# A nanobody against the helical face of NifU

This site on the nitrogen fixation protein NifU mixes greasy side chains with acidic and basic ones, mostly on helices and partly on neighboring loops. A binder has to cover the nonpolar surface while leaving each nearby charge either paired or exposed to water.

Target sequence: MSAAVDARQAGRRVEEVLDRLAATGEREACAAAEELVRVLMDFYGAGLARIVGRLGEESLRPLLEDELVASLLALHDLNPEDVQTRIARALAAADEPVEVLGFDGTSGVLRLRTENAGTGCGCAGTGAGQAVEDSLACFAPEVTRVEREPAAAPQPALLQISRRPPTPAQVP

Starting nanobody (VHH): EVQLVESGGGLVQPGRSLTLSCAASGFSSFLRPRGWYRQAPGKQRELVAAIRFRRIYYADSVKGRFTISRDNAKNSIYLQMNSLRPEDTALYYCAASSFFGVRNYWGQGTQVTVSS

Predicted starting complex, target first:
């Protein structure tokens, strides 16, 4: 049994649908679709608020470990965990070896030290760095920018020169 | 055609105000985090203000002077800049990112110059 909804994919699918509609130039239809999404989000958010309000901290705690549930609660500003805890969950869910150097709650800048955030051709181009940003958007939307500092000098004398350019990282 | 178009930049004296606007076309930015960034000559681009669903963030250097807002019906965001200082001089970009962090879209930027 494997049909669990992936919060990141669900969000991307919603964006794709809205983008396709916007690209048609039919402004009234696009505005109606956006209003429909807003109304449904408000309706479900109200329901979630009532559910969370009836749960004690012990009952809620294991739900916050579930990425889908945590992301829904965070989306509706119903996740009671502080931002530092939610960042830790996001990084654990991304399964990327990073060290948190600091988070500025005012600016939203998260500084990370990473082993392999570079421009390597293997995993970096397919989503390792994007996995962190995607997970942070789900668990800790307060993070608006991720700054990465390399942990150690790479092996620059070998064959870095022929690698294809990396996918641009989100930068402020 | 996907576009973010900034407007409202200009030359102003210190202490004055400007309002920047950024209209998005060709995609819906309703759920996307939106933000204003700036780049002064010789410096890296920095975040100025952002809206992420129900939360608003400001850089320390602008907090209390700048206000970001969103008008979903017009697919636009605004940056109300009060009490401008010479250090606010920069090329200001608006941005929209994926709701779950896949890619940023950037405008071409609008110049703000605060001359003293």

All structures here are computed, and each verdict on binding is a prediction from the modeled interface, not a measurement. Residues are numbered sequentially along each chain, not by an antibody scheme. Each round mutates the reference, meaning the best design so far, and only a variant that improves on it is carried forward.

## CDR1 and the edges of the site

In round 1, the binder is altered by R32K+R54E+N104E, and its predicted grip loosens. Binder R32 lies against target E15 and forms a salt bridge with target D19, while binder R54 and N104 only graze the surface. The variant cannot be placed reliably, so its contacts are unknown. Adding carboxylates beside a partly acidic site may be costly, as may shortening the arginine.

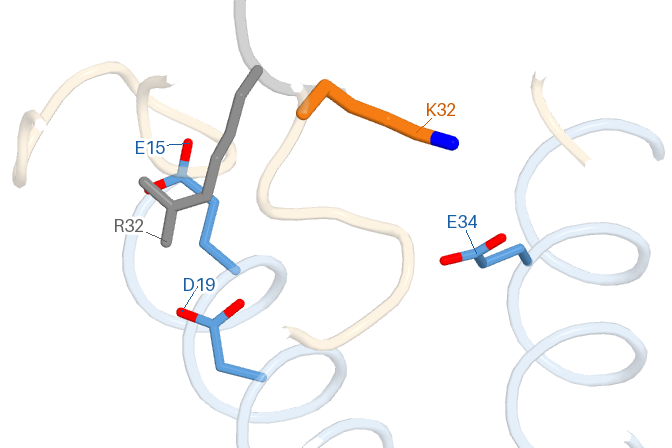
R32K near target E15, D19 and E34, with the variant laid onto the earlier pose, the old side chain gray, the new one orange and target residues blue. These views use one predicted model apiece and draw its polar contacts as dashes; the text goes by what most predictions agree on, which may be fewer bonds.

Judged against the reference, round 2's F30L+Y57N variant has a predicted hold that is neither firmer nor looser, and it is not kept. Binder F30 rests on target E34, V37 and R38, and binder Y57 on target E142. The new pose is uncertain, but the tie suggests that neither ring is indispensable here.

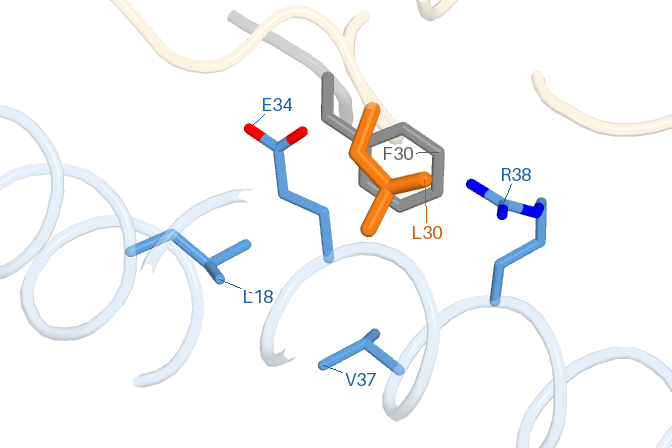
F30L beside target L18, E34, V37 and R38.

The predicted outcome of S28H+Y57L in round 3 is a loss of binding. Binder S28 sits against target L18 and hydrogen bonds to target E34 and, through its backbone, to D19. No dependable pose emerges, but since binder Y57 was just replaced without net cost, a bulky histidine in the serine's place is the likelier problem.

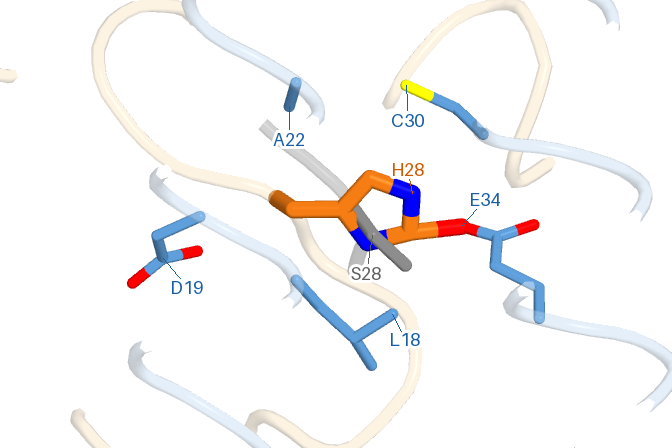
S28H among target L18, D19, A22 and E34.

When F30L+R32H+F99L is modeled in round 4, the complex is destabilized. In the reference, binder F99 covers target G11, E15 and L75; the variant's contacts are unresolved. A mostly neutral histidine would poorly replace binder R32 in its salt bridge to target D19, although any of the mutations could contribute.

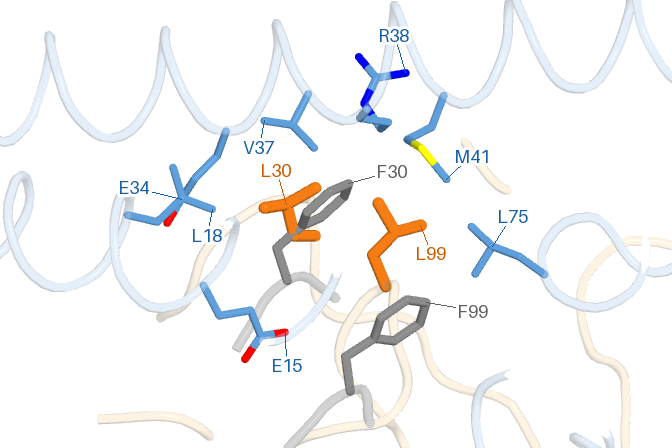
F30L and F99L with target E15, L18, E34, V37, R38, M41 and L75.

Round 5 alters the binder by F30M+N104D, which loosens its modeled grip. A flexible methionine replaces the ring lying on target V37 and R38, and an acid appears where binder N104 brushed target Q170 and V171. Without a trustworthy pose, the contacts cannot say which matters.

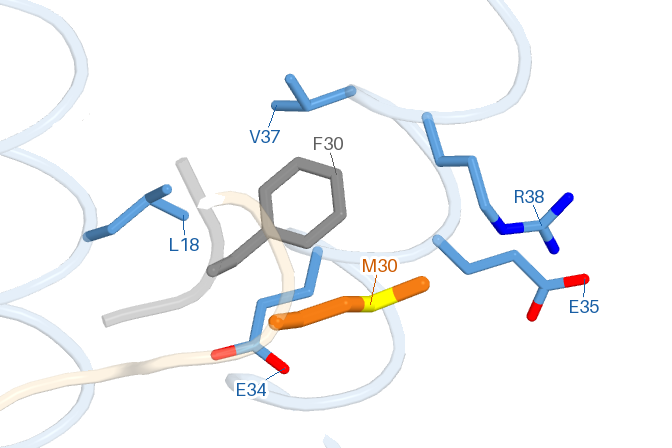
F30M near target L18, E34, V37 and R38.

## CDR3 and the surface around target E15

Against the reference, the R32K+S98F variant of round 6 is predicted to hold more loosely. Binder S98 only skims target E15, and a phenyl ring offers that carboxylate no good partner. Lysine may also be an imperfect substitute for binder R32 beside target E15 and D19. Both are inferences, since the variant's placement is uncertain.

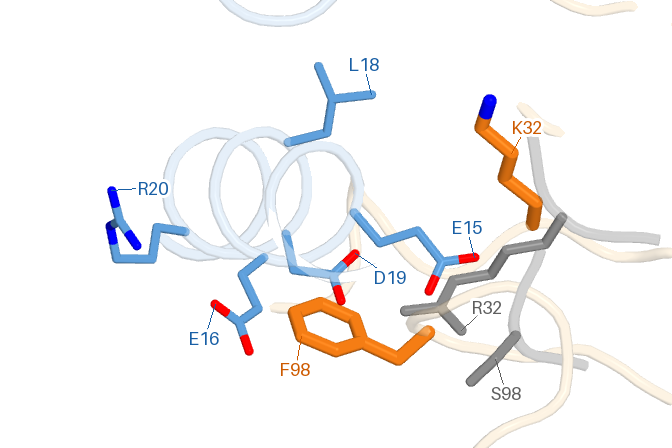
R32K and S98F, laid onto the earlier pose, near target E15, E16, L18, D19 and R20.

For F30R+V102H in round 7, the computed outcome is weaker binding, so the starting design is still the reference. Binder F30 lies on target V37 and R38, where arginine would plausibly bring poorer nonpolar contact and charge repulsion. Binder V102 makes only glancing contact with target D134, and neither new side chain can be located with confidence.

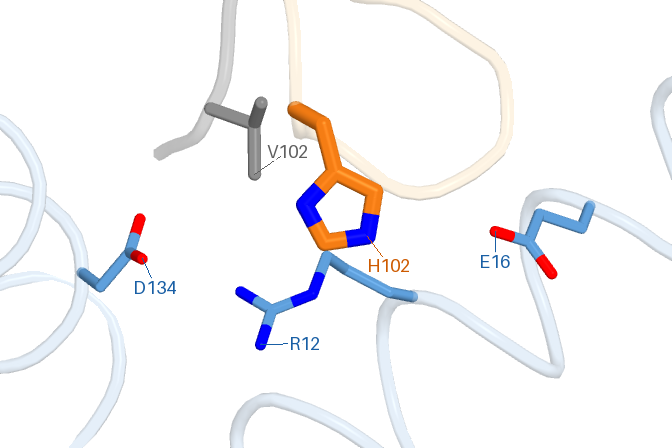
V102H, laid onto the earlier pose, near target R12, E16 and D134.

Modeling R55K+F99L in round 8 stabilizes the complex, and this variant becomes the reference. Binder R55 formed salt bridges with target D77 and E142 but sat close to the positive target R86. Lysine keeps the D77 bridge without that close approach, which may relieve repulsion. Binder L99 retains the backbone hydrogen bond to target E15 while giving up the ring's packing. The pose also shifts, with binder F100 gaining target S71 and leaving C138, so neither mutation can take sole credit.

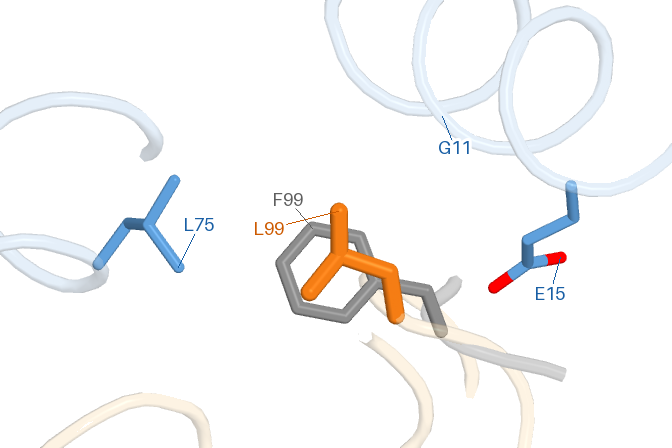
F99L beside target G11, E15 and L75.

In round 9, the binder takes on S98R+F100Y, and its predicted grip tightens; both mutations are kept. Where serine hardly reached target E15, binder R98 forms a salt bridge with it and lies along target R12. Binder Y100 keeps the ring's contacts with target A7, R8, G11 and S71, and trades L75 for A137 and C138. Binder R32 loses its own bridge to E15, so that pairing partly changes hands. The new bridge and the reseated ring are both plausible contributors.

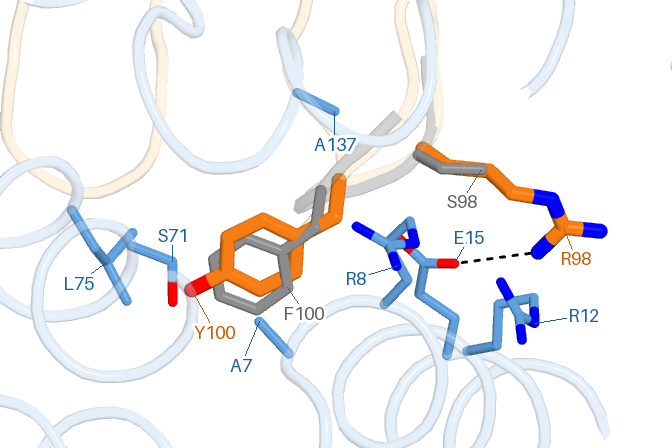
F100Y and S98R with target A7, R8, R12, E15, S71, L75 and A137.

## The acidic patches at target D19 and D42

Compared with the new reference, round 10's R32K+R34M+R54E variant has a looser modeled hold. Binder K32 bridges target E15 and D19, and binder position 34 makes no lasting contact before or after. Binder R54 had a salt bridge with target D42, which glutamate cannot make. The pose shifts, and binder R98 loses its bridge to target E15. These lost pairings probably outweigh any relief from removing a positive charge near target R38.

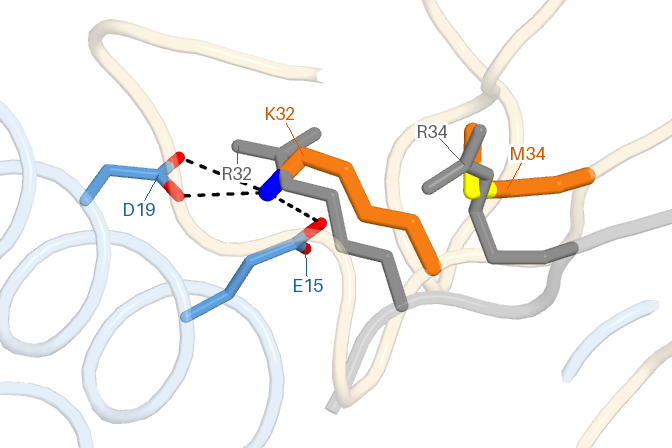
R32K and R34M with target E15 and D19.

The expected result of F27L+S28P in round 11 is a loss of binding. Binder L27 touches target D19 more fully than phenylalanine did, but P28 gives up the serine's contact with target L18 and its backbone hydrogen bond to D19. Proline has no amide hydrogen to donate and restricts the backbone, which may explain the loss.

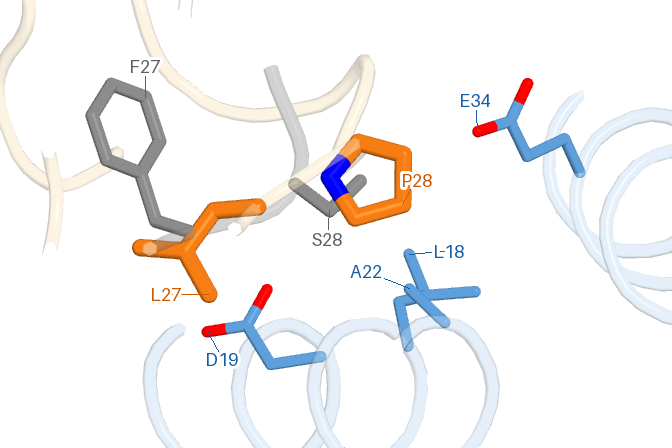
S28P and F27L near target L18, D19, A22 and E34.

## The aromatic contacts

When F30H+Y100W is modeled in round 12, the complex is greatly destabilized. Binder F30 had covered target L18, E34, V37 and R38, while Y100 fitted among target A7, G11, A137 and their neighbors. Histidine may be too polar for the first spot, or tryptophan too large for the second. The model offers no reliable pose to decide.

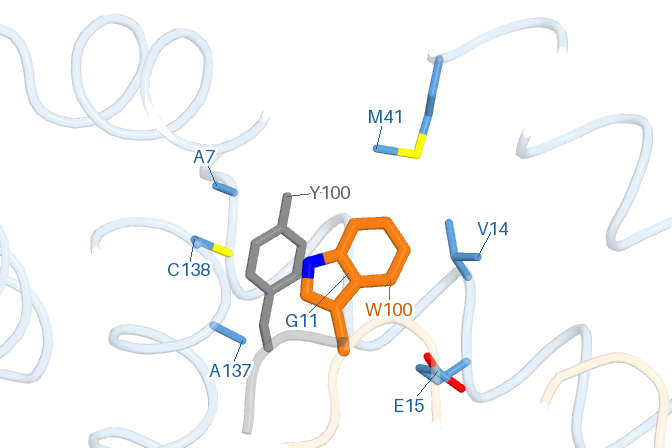
Y100W among target A7, G11, V14, E15, M41, A137 and C138.

Round 13 changes the binder by F53G+Y100F, and its predicted grip loosens sharply. Glycine removes the ring that binder F53 lays on target M41 and L75, and the variant's position becomes uncertain. Because earlier references carried F100, the loss of F53 is the stronger suspect, though it is not tested alone.

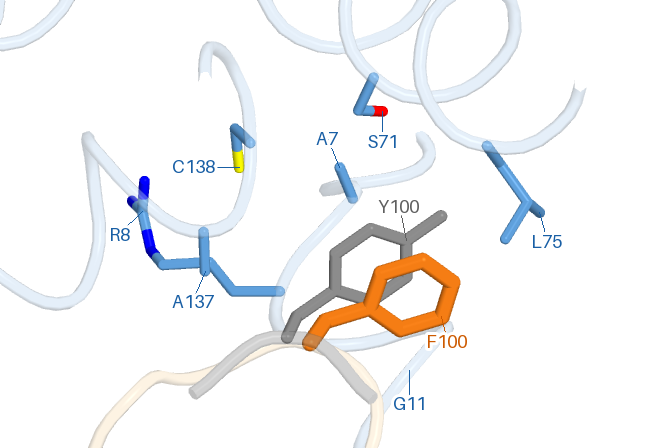
Y100F with target A7, R8, G11, S71, L75, A137 and C138.

## The loop around target P141

Judged against the reference, the P33T+Y57N+S97K variant of round 14 has a firmer predicted hold, and all of its mutations carry forward. None of these positions had a lasting target contact in the reference, and binder T33 and N57 still have none. Binder K97, however, reaches the backbone of target P141 and V143, where carbonyl oxygens can accept hydrogen bonds from its amine.

Elsewhere, binder R32 regains its bridge to target E15, binder L99 meets target L75 and binder V102 meets target A137, while Y100 leaves target G11. The lysine is the most direct explanation, but the other mutations could help by shaping the loops.

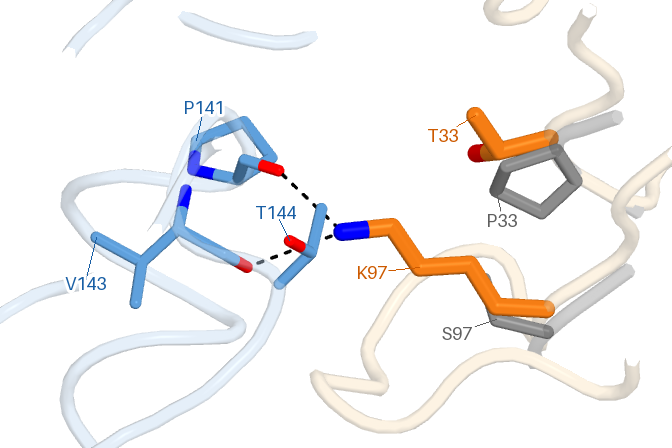
S97K and P33T with target P141, V143 and T144.

## The CDR3 tip and its neighbors

The predicted outcome of R32H+G101P in round 15 is a large loss of binding. Histidine is unlikely to maintain binder R32's salt bridges to target E15 and D19. Binder G101 scarcely contacts target A137, but proline there could distort the turn next to Y100. The variant has no well-defined pose to support either idea.

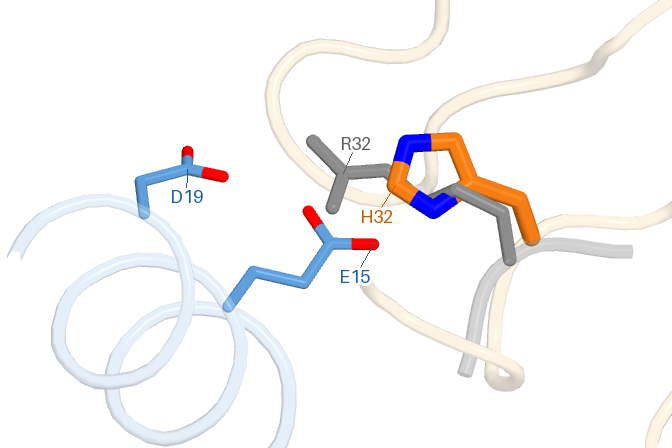
R32H beside target E15 and D19.

Modeling R52Y+Y100R in round 16 strongly destabilizes the complex. Binder Y52 keeps the contact with target P141 and adds L75. In a shifted pose, binder R100 leaves the tyrosine's pocket among target A7, R8, S71, A137 and C138. It pairs with target D134 but also approaches the positive target R12. The new salt bridge apparently does not repay the vacated pocket.

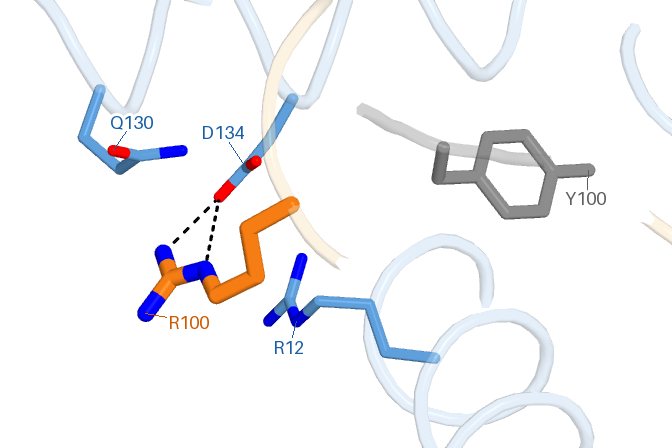
Y100R near target R12, Q130 and D134, with the old binder laid onto the new pose.

In round 17, the binder is altered by R32T+Y100N+G101I, leaving its computed grip far looser. Binder T32 loses the salt bridges to target E15 and D19. Binder N100 exchanges the pocket for contact with target R12 and a backbone hydrogen bond to E15, while I101 still only grazes target A137. Binder K55 also loses its bridge to target D77. New contacts, including a bridge from binder R98 to target D19, seem insufficient to compensate.

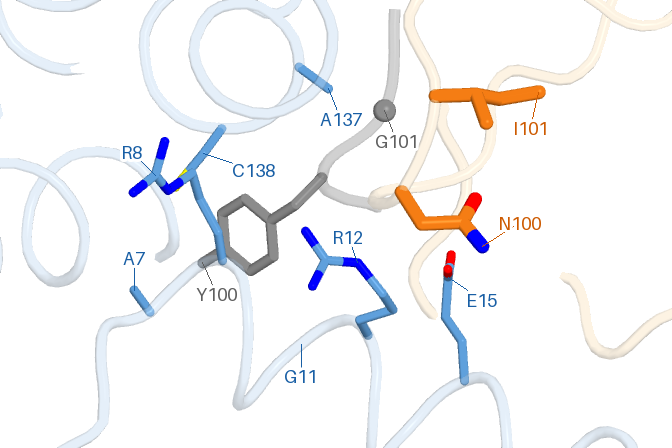
Y100N and G101I with target A7, R8, G11, R12, E15, A137 and C138.

Set against the reference, round 18's R52I+F53I+Y100I variant is predicted to hold far more loosely. Binder I52 still touches target P141, but I53 loses target M41 and hardly reaches L75. Binder I100 moves to target G11, E15 and D134, and in the shifted pose binder S28 lets go of target L18 and D19. Isoleucine is hydrophobic, but its short, branched shape seems unable to cover what the flat rings did.

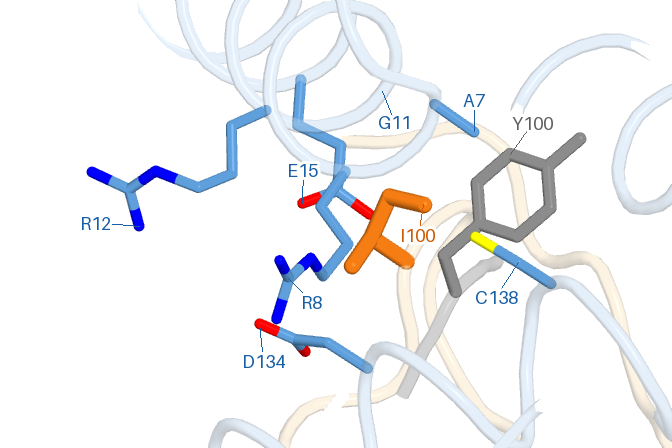
Y100I with target A7, R8, G11, R12, E15, D134 and C138.

## The whole interface

The best design is the reference from round 14, carrying P33T+R55K+Y57N+S97K+S98R+F99L+F100Y. It is predicted to bind far better than the start, and its interface is modeled with confidence.

Final sequence: EVQLVESGGGLVQPGRSLTLSCAASGFSSFLRTRGWYRQAPGKQRELVAAIRFRKINYADSVKGRFTISRDNAKNSIYLQMNSLRPEDTALYYCAAKRLYGVRNYWGQGTQVTVSS

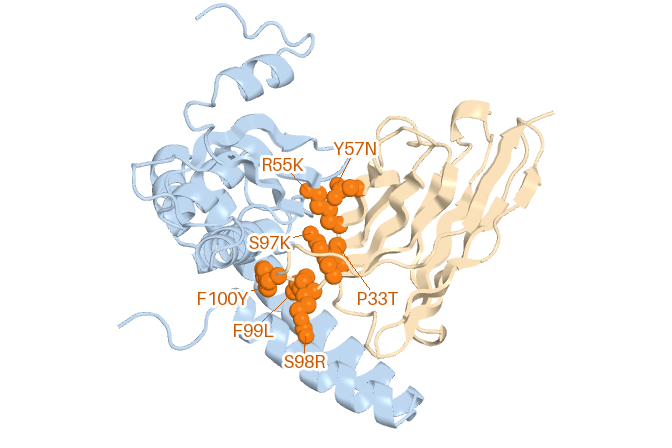
The final complex, with the target pale blue, the binder pale orange and side chains that differ from the start shown as orange spheres.

Every round combines mutations, so preferences at single positions are inferred. The predictions favor aromatic rings at binder position 53, over target M41 and L75, and at position 100, where tyrosine sits among target A7, R8, S71, A137 and C138. Binder position 30 suits a nonpolar side chain, with phenylalanine retained and leucine apparently tolerated. Leucine also suffices at position 99, whose backbone bonds to target E15.

Around these contacts, the predictions favor long, positive binder side chains: R32 and R98 at target E15, R32 also at D19, R54 at target D42, K55 at target D77, and K97 at the backbone of target P141 and V143. They also favor keeping the small serine at binder position 28, with its backbone bond to target D19. They disfavor bulk or proline there, short or neutral residues at 32, an acid at 54, polar residues at 30, and the removal of either ring at 53 or 100.